# A nanobody against a Frankia acetyltransferase

The starting design is a nanobody (VHH) of 115 residues, modelled against a GNAT family acetyltransferase from Frankia. It lies across two target helices and an adjoining strand and loops, using framework residues as well as its three complementarity-determining regions (CDRs). All structures here are predicted, and every verdict on binding is computed from them rather than measured.

Target sequence, possibly one domain of the protein: MKIEELEADRTWLAFDPMRQLRPHLTSTGFIRLVNEVQRPEGYRLVASWDGELGRVVAALGFRQLTSLAEGRHIAIDDLTTLLAARGRGHATRLLAWAEREARRLNCENMHLTVGTHRHEAHRLALRAGYAISSFQLSRRL

Starting nanobody: QVQLVESGGGLVQAGGSLRLSCAASGFTVDDFNGYWYRQAPGKEREWVAAIAGQNGYTEYADSVKGRFTISRDNAKNTVYLQMNSLKPEDTAVYYCYVHLGGDYWGQGTQVTVSA

Predicted starting complex, target first:
Amino acid sequence: MKIEELEADRTWLAFDPMRQLRPHLTSTGFIRLVNEVQRPEGYRLVASWDGELGRVVAALGFRQLTSLAEGRHIAIDDLTTLLAARGRGHATRLLAWAEREARRLNCENMHLTVGTHRHEAHRLALRAGYAISSFQLSRRL
Amino acid sequence: QVQLVESGGGLVQAGGSLRLSCAASGFTVDDFNGYWYRQAPGKEREWVAAIAGQNGYTEYADSVKGRFTISRDNAKNTVYLQMNSLKPEDTAVYYCYVHLGGDYWGQGTQVTVSA
């Protein structure tokens, strides 16, 4: 199993796991949004290869930010593993990779945003040492 | 209904060529990544090649790089695998695959490469 940070010409490799997380994506829409909008805003995309399946089965997308409240930190916007590859340590290894990168970048904190319905991801994050620190409140406009 | 139907397999001598086809229905091949896998007798299924949905970027297993080419025809909704310089170790059942929120496999097509 290996972890690869994806450059723009390799974004497509993460489509399958990202579509599982974001069911409305098409391949074209995913690649265009990531490469043309999110990457210029500082988004970085990391993939986990499964040696038995021979393809990317998990992805982590993040941004490096600085805020008044948190100082230098990374915000993990997307963390997803294909159902067929769950329980094989992909998400745990991606989170470990992201922590090493955050330390290399001299970040003080890491944030992971997980939808309220994603109970398995909540359990994973708590076991990995994340604590609930705030509630995101949203209003549709 | 999602369906994938492989064709084009057969018996070929070493050094020869075959072109496999995977006709897709129930989805549009340029909206999703397409994959070829193969399974030799007594071995685990292994990945061979992948093609990106829109931009057509490709990736190959090391064992087939330079010999195999994955492509697609959007008008026919079909993914292809051009196999050149075939070797006896390429003998396998070849499957096309797509992930559409779940795993979808074709029935497979046999490729046999004789010495």

Residues are numbered sequentially along each chain, without an antibody numbering scheme. The target's Trp12 projects from a helix and is surrounded by the binder's Asn33, Ala50, Ala52, Tyr57 and Glu59, the last of which also forms a salt bridge with target Arg10. Target Arg55, on the strand, meets binder Tyr35, Tyr37, Tyr97 and Asp103. Along the target helices, binder Phe32 rests against Phe15 and Arg19, Tyr35 and His99 reach Asp16, and Asp31 and Gln54 engage Ser27 and Thr28, respectively.

Each variant carries one or more binder mutations and is compared with the incumbent, the best design up to that point.

## The helical face and its neighboring strand

The first variant, p.Phe32Arg + p.Tyr35Phe + p.Asp103Leu, is predicted to impair binding severely. In the incumbent, Phe32 of CDR1 packs against target Phe15 and Arg19, Tyr35 hydrogen-bonds to target Asp16, and Asp103 of CDR3 pairs with target Arg55. The mutations bring a positive charge toward Arg19, remove the hydroxyl that serves Asp16, and take a counterion away from Arg55. The variant has no reliable placement on the target, so its contacts cannot be read. Any of the three changes could be responsible, and none is kept.

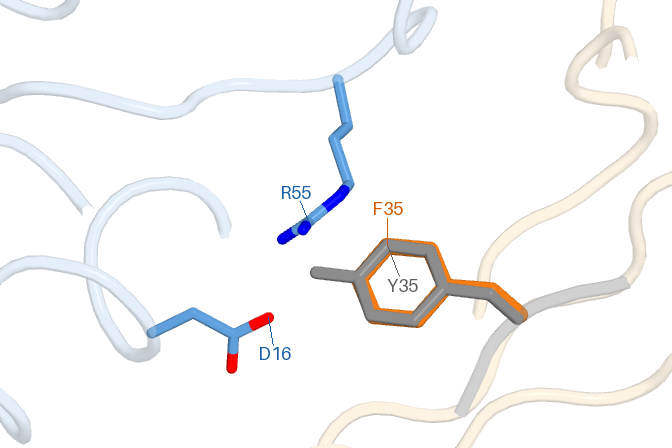
The p.Tyr35Phe mutation near target Asp16 and Arg55, with the variant laid onto the incumbent's pose, the old side chain in gray, the new one in orange and target residues in blue. These views use one predicted model apiece and draw its polar contacts as dashes; the text goes by what most predictions agree on, which may be fewer bonds.

With p.Gly53Arg, the modelled interaction gets much weaker. Gly53 lies in CDR2 and only grazes target Ser27, and with arginine there the nanobody finds no convincing position. A glycine with little contact does not necessarily mark free space. It may allow the loop to approach the target closely, or to adopt backbone angles that are costly for other residues. The starting design remains the incumbent.

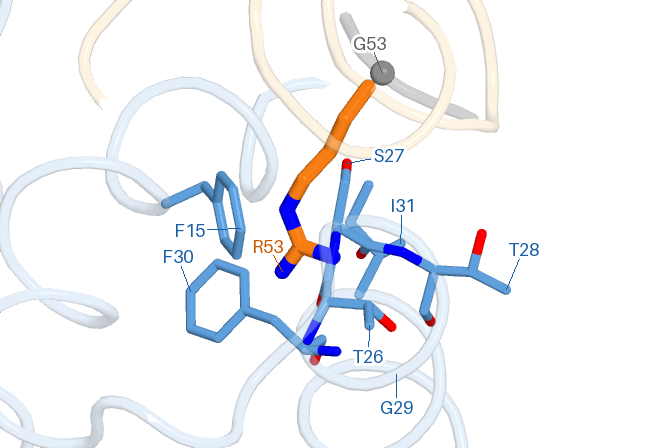
The p.Gly53Arg variant laid onto the incumbent's pose, with target Phe15 and the stretch from Thr26 to Ile31.

The CDR3 mutation p.His99Tyr ranks lower. His99 packs against target Asp16 and Leu82, whereas the tyrosine variant cannot be placed with confidence. One plausible reading is that the longer aromatic side chain fits poorly beside the carboxylate of Asp16. Histidine stays.

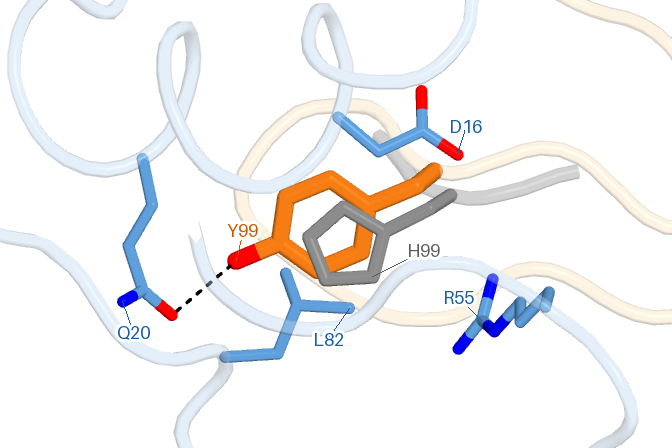
Position 99 in p.His99Tyr, with target Asp16, Gln20, Arg55 and Leu82.

## CDR2 between Thr28 and Trp12 of the target

The next variant, p.Gln54His, is predicted to improve binding. The glutamine hydrogen-bonds to target Thr28 and packs against it. The histidine gives up that bond but lies across target Ser27, Thr28 and Ile31, and its backbone hydrogen-bonds to Ser27. A flat, polar ring probably suits this mixture of hydroxyl and aliphatic groups, covering more of the helix with fewer rotatable bonds to restrain. This variant becomes the incumbent.

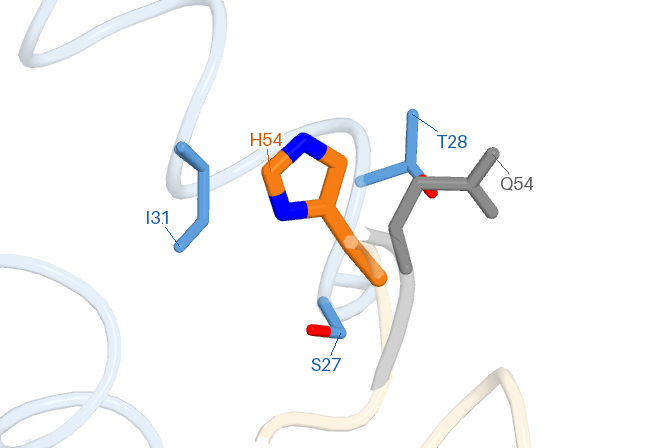
The p.Gln54His mutation beside target Ser27, Thr28 and Ile31.

Further along CDR2, p.Tyr57Ala is computed to be favorable. Tyr57 packs against target Asp9 and Trp12. Alanine keeps only the Trp12 contact, and binder His54 now reaches Trp12 as well. Removing the large ring may let the loop settle more comfortably around the tryptophan, which would mean that the contact with Asp9 is worth less than the room it takes. Ala57 is carried forward with His54.

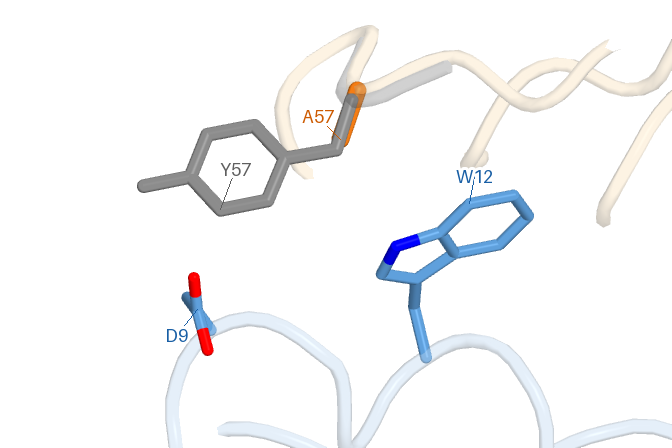
Position 57 in p.Tyr57Ala, with target Asp9 and Trp12.

The combination p.Asp30Asn + p.Ala57Tyr + p.Gly101Ser ranks far lower. The restored tyrosine again touches target Asp9 and Trp12, and binder His54 withdraws from Trp12. In CDR1, Asn30 loses the faint contact that aspartate makes with target Ser27 and Thr28, while in CDR3, Ser101 brushes target Arg19 just as glycine does. The preceding variant suggests that tyrosine accounts for some of the loss, but the contributions of the other two mutations are unknown. All three are discarded.

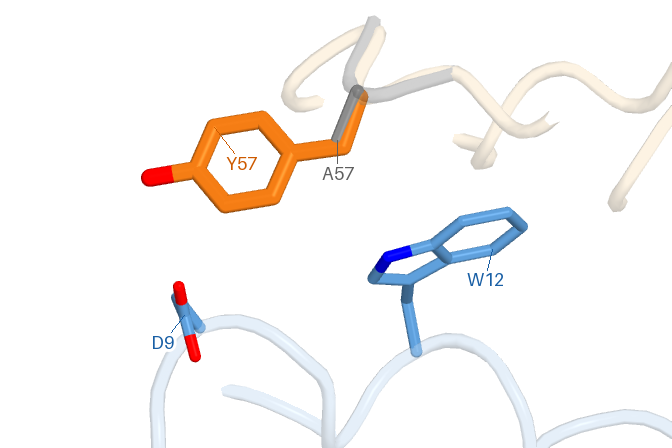
The p.Ala57Tyr mutation of the triple variant, next to target Asp9 and Trp12.

## CDR3 beside the target's Asp16

The mutation p.His99Asn is expected to help. Like histidine, asparagine packs against target Asp16, but it no longer reaches target Leu82. No new hydrogen bond appears, so the contacts alone do not explain the gain. The three residues tried here nevertheless follow an order of size, with asparagine ahead of histidine and histidine ahead of tyrosine. This suggests that a compact polar side chain fits best beside Asp16. Asn99 joins the incumbent.

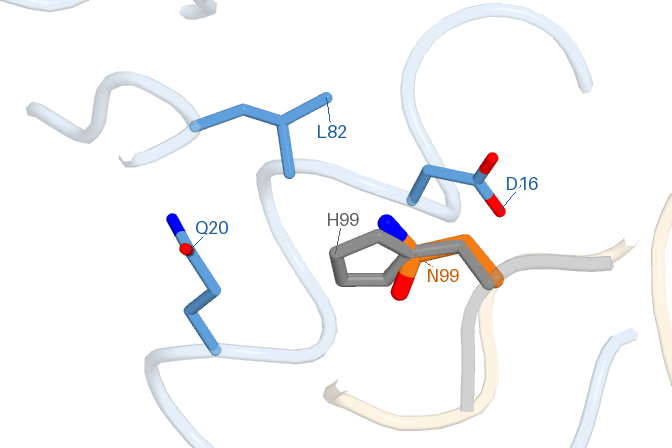
The p.His99Asn mutation, with target Asp16, Gln20 and Leu82.

## CDR1 and CDR2 around the target's Trp12 and Ser27

With p.Ala52Gly, predicted binding is essentially unchanged. The methyl group of Ala52 in CDR2 packs against target Trp12, which glycine hardly reaches. Binder His54 also leaves Trp12 and gains a hydrogen bond to target Thr28. The lost packing and the new bond may roughly cancel. The incumbent keeps alanine.

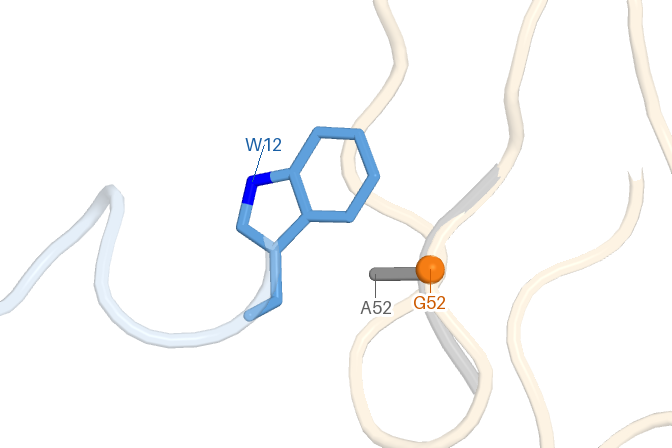
Position 52 in p.Ala52Gly, with target Trp12.

The CDR1 mutation p.Asp30Glu is likewise computed to be neutral. Both acids make only glancing contact with target Ser27, so the extra methylene preserves the charge without finding a new partner. It is not adopted.

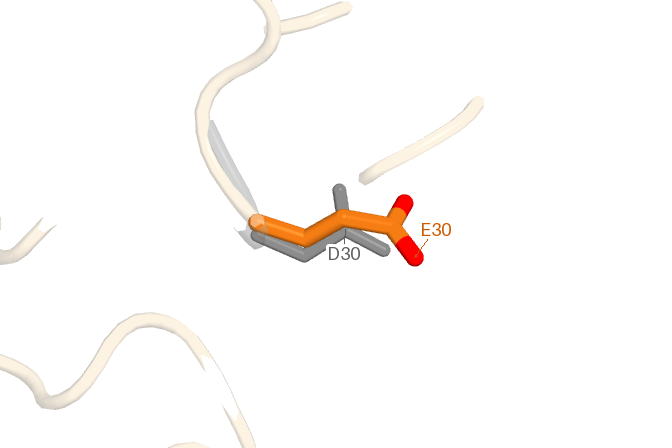
The p.Asp30Glu mutation, with no target residue close enough to be drawn.

The variant p.Ala57Pro is expected to hurt binding badly. Proline still packs against target Trp12, but contacts elsewhere deteriorate. Binder His54 loses both its packing on Trp12 and its backbone hydrogen bond to target Ser27, and binder Asp31 stops packing against target Thr26. The salt bridge from binder Asp103 to target Arg55, seen in the starting design, reappears without making up the difference. Proline restricts the backbone and has no amide hydrogen, so it probably distorts CDR2. Modest size alone does not seem sufficient at this position, and Ala57 stays.

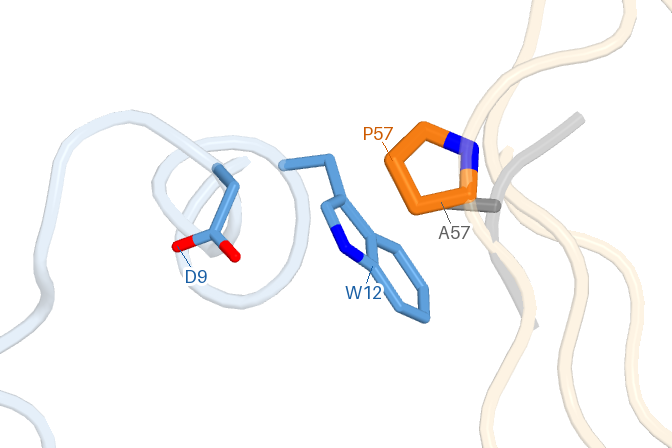
The p.Ala57Pro mutation, with target Asp9 and Trp12.

For p.Gly53Tyr, the computed result is strongly unfavorable. The slight contact between glycine and target Ser27 gives way to a complex with no dependable arrangement. Tyrosine and arginine differ greatly in chemistry yet fare alike here, which points to their bulk or to the loss of glycine's backbone freedom. Glycine is retained, although small replacements remain untested.

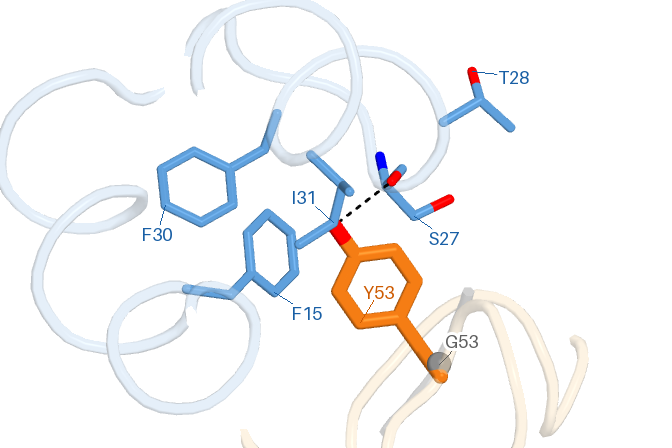
The p.Gly53Tyr mutation, with target Phe15, Ser27, Thr28, Phe30 and Ile31.

The combination p.Asp30Glu + p.Gly34Ser + p.Ala52Gly is predicted to improve binding. Glu30 still only skims target Ser27, and position 34 in CDR1 makes no consistent target contact as either glycine or serine. Gly52 gives up most of the packing on target Trp12. Binder His54 gains a hydrogen bond to target Thr28 while losing its Trp12 contact and its backbone bond to Ser27.

These contacts do not readily explain the gain, and the mutations at 30 and 52 are each neutral alone. Ser34 might act within the nanobody, or the changes might cooperate, but Ser34 is not tested separately. All three pass into the new incumbent.

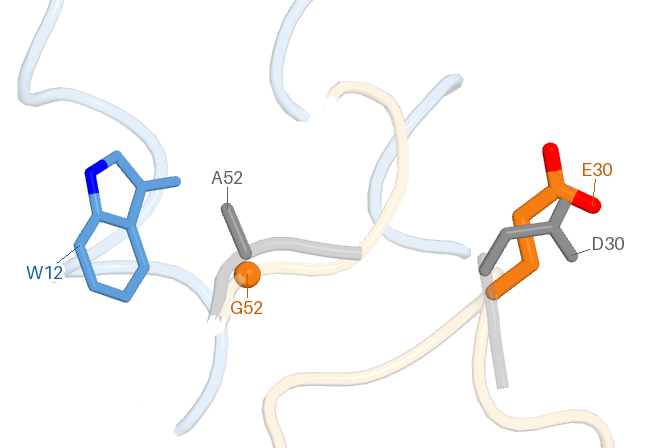
The p.Ala52Gly and p.Asp30Glu mutations of the triple variant, with target Trp12.

The variant p.Asp31Glu + p.Asn55Thr + p.Ala57Ser ranks about level with the incumbent. In CDR1, Glu31 preserves the packing on target Thr26 and the backbone-to-backbone hydrogen bond with Ser27, and it adds hydrogen bonds along the target stretch from Thr26 to Thr28. In CDR2, position 55 stays clear of the target, and Ser57 packs against Trp12 as alanine does. The new bonds may merely replace bonds to water, or another mutation may offset their benefit. A richer hydrogen-bond network does not guarantee stronger predicted binding, and the incumbent stands.

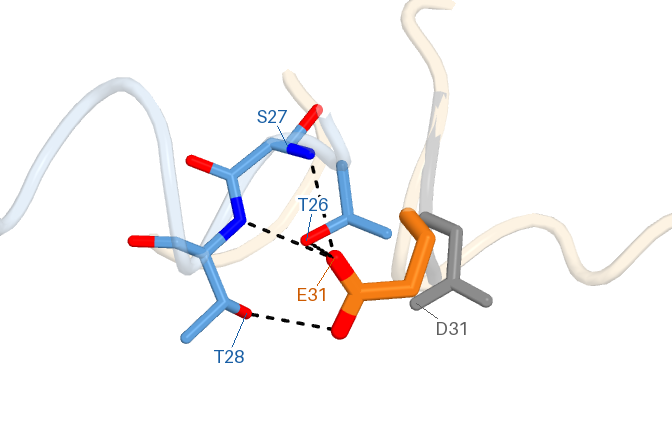
The p.Asp31Glu mutation, with target Thr26, Ser27 and Thr28.

With p.Glu59Lys, the modelled interaction gets weaker. Both side chains at this CDR2 position pack against target Trp12 and Trp49, but glutamate forms a salt bridge with target Arg10, whereas lysine puts a positive charge beside it. Since the packing survives, the charge reversal is the likely cause. A separate like-charge approach, between binder Glu44 and target Glu52, disappears without rescuing the variant. Glu59 is kept.

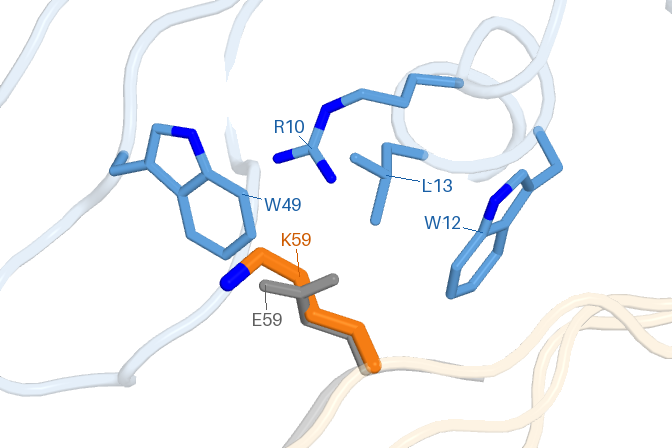
The p.Glu59Lys mutation, with target Arg10, Trp12, Leu13 and Trp49.

The reversion p.Gly52Ala is predicted to impair binding. Alanine restores packing on target Trp12, and binder His54 regains its own Trp12 contact and its backbone bond to Ser27, but loses the hydrogen bond to Thr28. This variant isolates position 52: glycine contributes when Glu30 and Ser34 are present, although it is neutral without them. The Thr28 bond accompanies glycine in both settings, so it cannot by itself explain the difference. Gly52 stays.

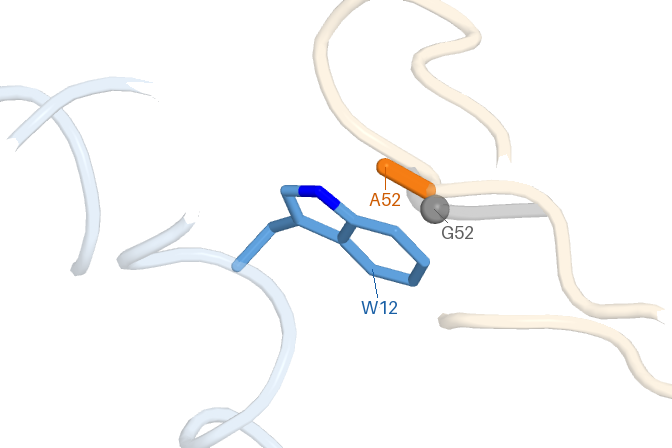
The p.Gly52Ala mutation beside target Trp12.

## The resulting complex and the target's preferences

The best design overall carries p.Asp30Glu + p.Gly34Ser + p.Ala52Gly + p.Gln54His + p.Tyr57Ala + p.His99Asn. It ranks far higher than the starting nanobody, and its interface is predicted with confidence.

Its sequence is: QVQLVESGGGLVQAGGSLRLSCAASGFTVEDFNSYWYRQAPGKEREWVAAIGGHNGATEYADSVKGRFTISRDNAKNTVYLQMNSLKPEDTAVYYCYVNLGGDYWGQGTQVTVSA

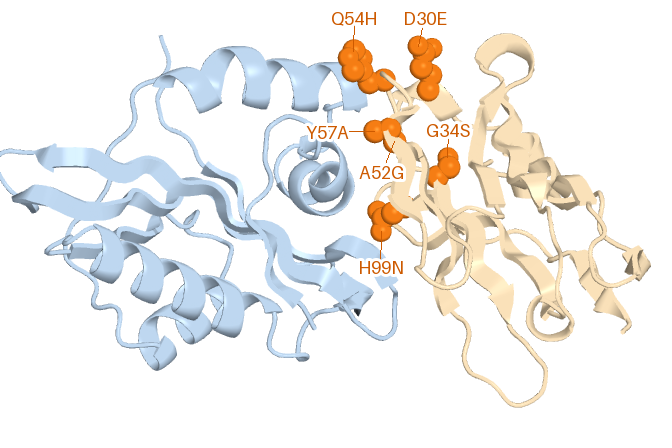
The whole final complex, with the target in pale blue, the binder in pale orange and the side chains that differ from the start as orange spheres.

The predictions favor a binder that surrounds the target's Trp12 with mostly small residues: Asn33 bonding to its backbone, Ala50 and Ala57 against it, and Gly52 nearby when Glu30 and Ser34 are present. Binder position 59 is best kept acidic, facing target Arg10. Histidine is preferred to glutamine at 54, covering target Ser27, Thr28 and Ile31, and a compact amide is preferred at 99, beside target Asp16.

The rest of the modelled interface rests on residues retained from the start, whose individual contributions are untested. Binder Phe32 offers an aromatic surface to target Phe15 and Arg19, and the hydroxyl of Tyr35 bonds to target Asp16. Binder Tyr37 and Tyr97 hydrogen-bond to target Arg55, with Asp103 supplying the opposite charge, while framework Trp47 lies against target Gly54. Backbone hydrogen bonds link binder Asp31 to target Ser27 and binder Leu100 to target Arg19.

The predictions disfavor bulky replacements for binder Gly53, tyrosine or proline at 57, tyrosine at 99, lysine at 59, and the joint loss of Phe32, the Tyr35 hydroxyl and the Asp103 charge. On this surface, they tend to reward comfortable fit and complementary charge over added contact.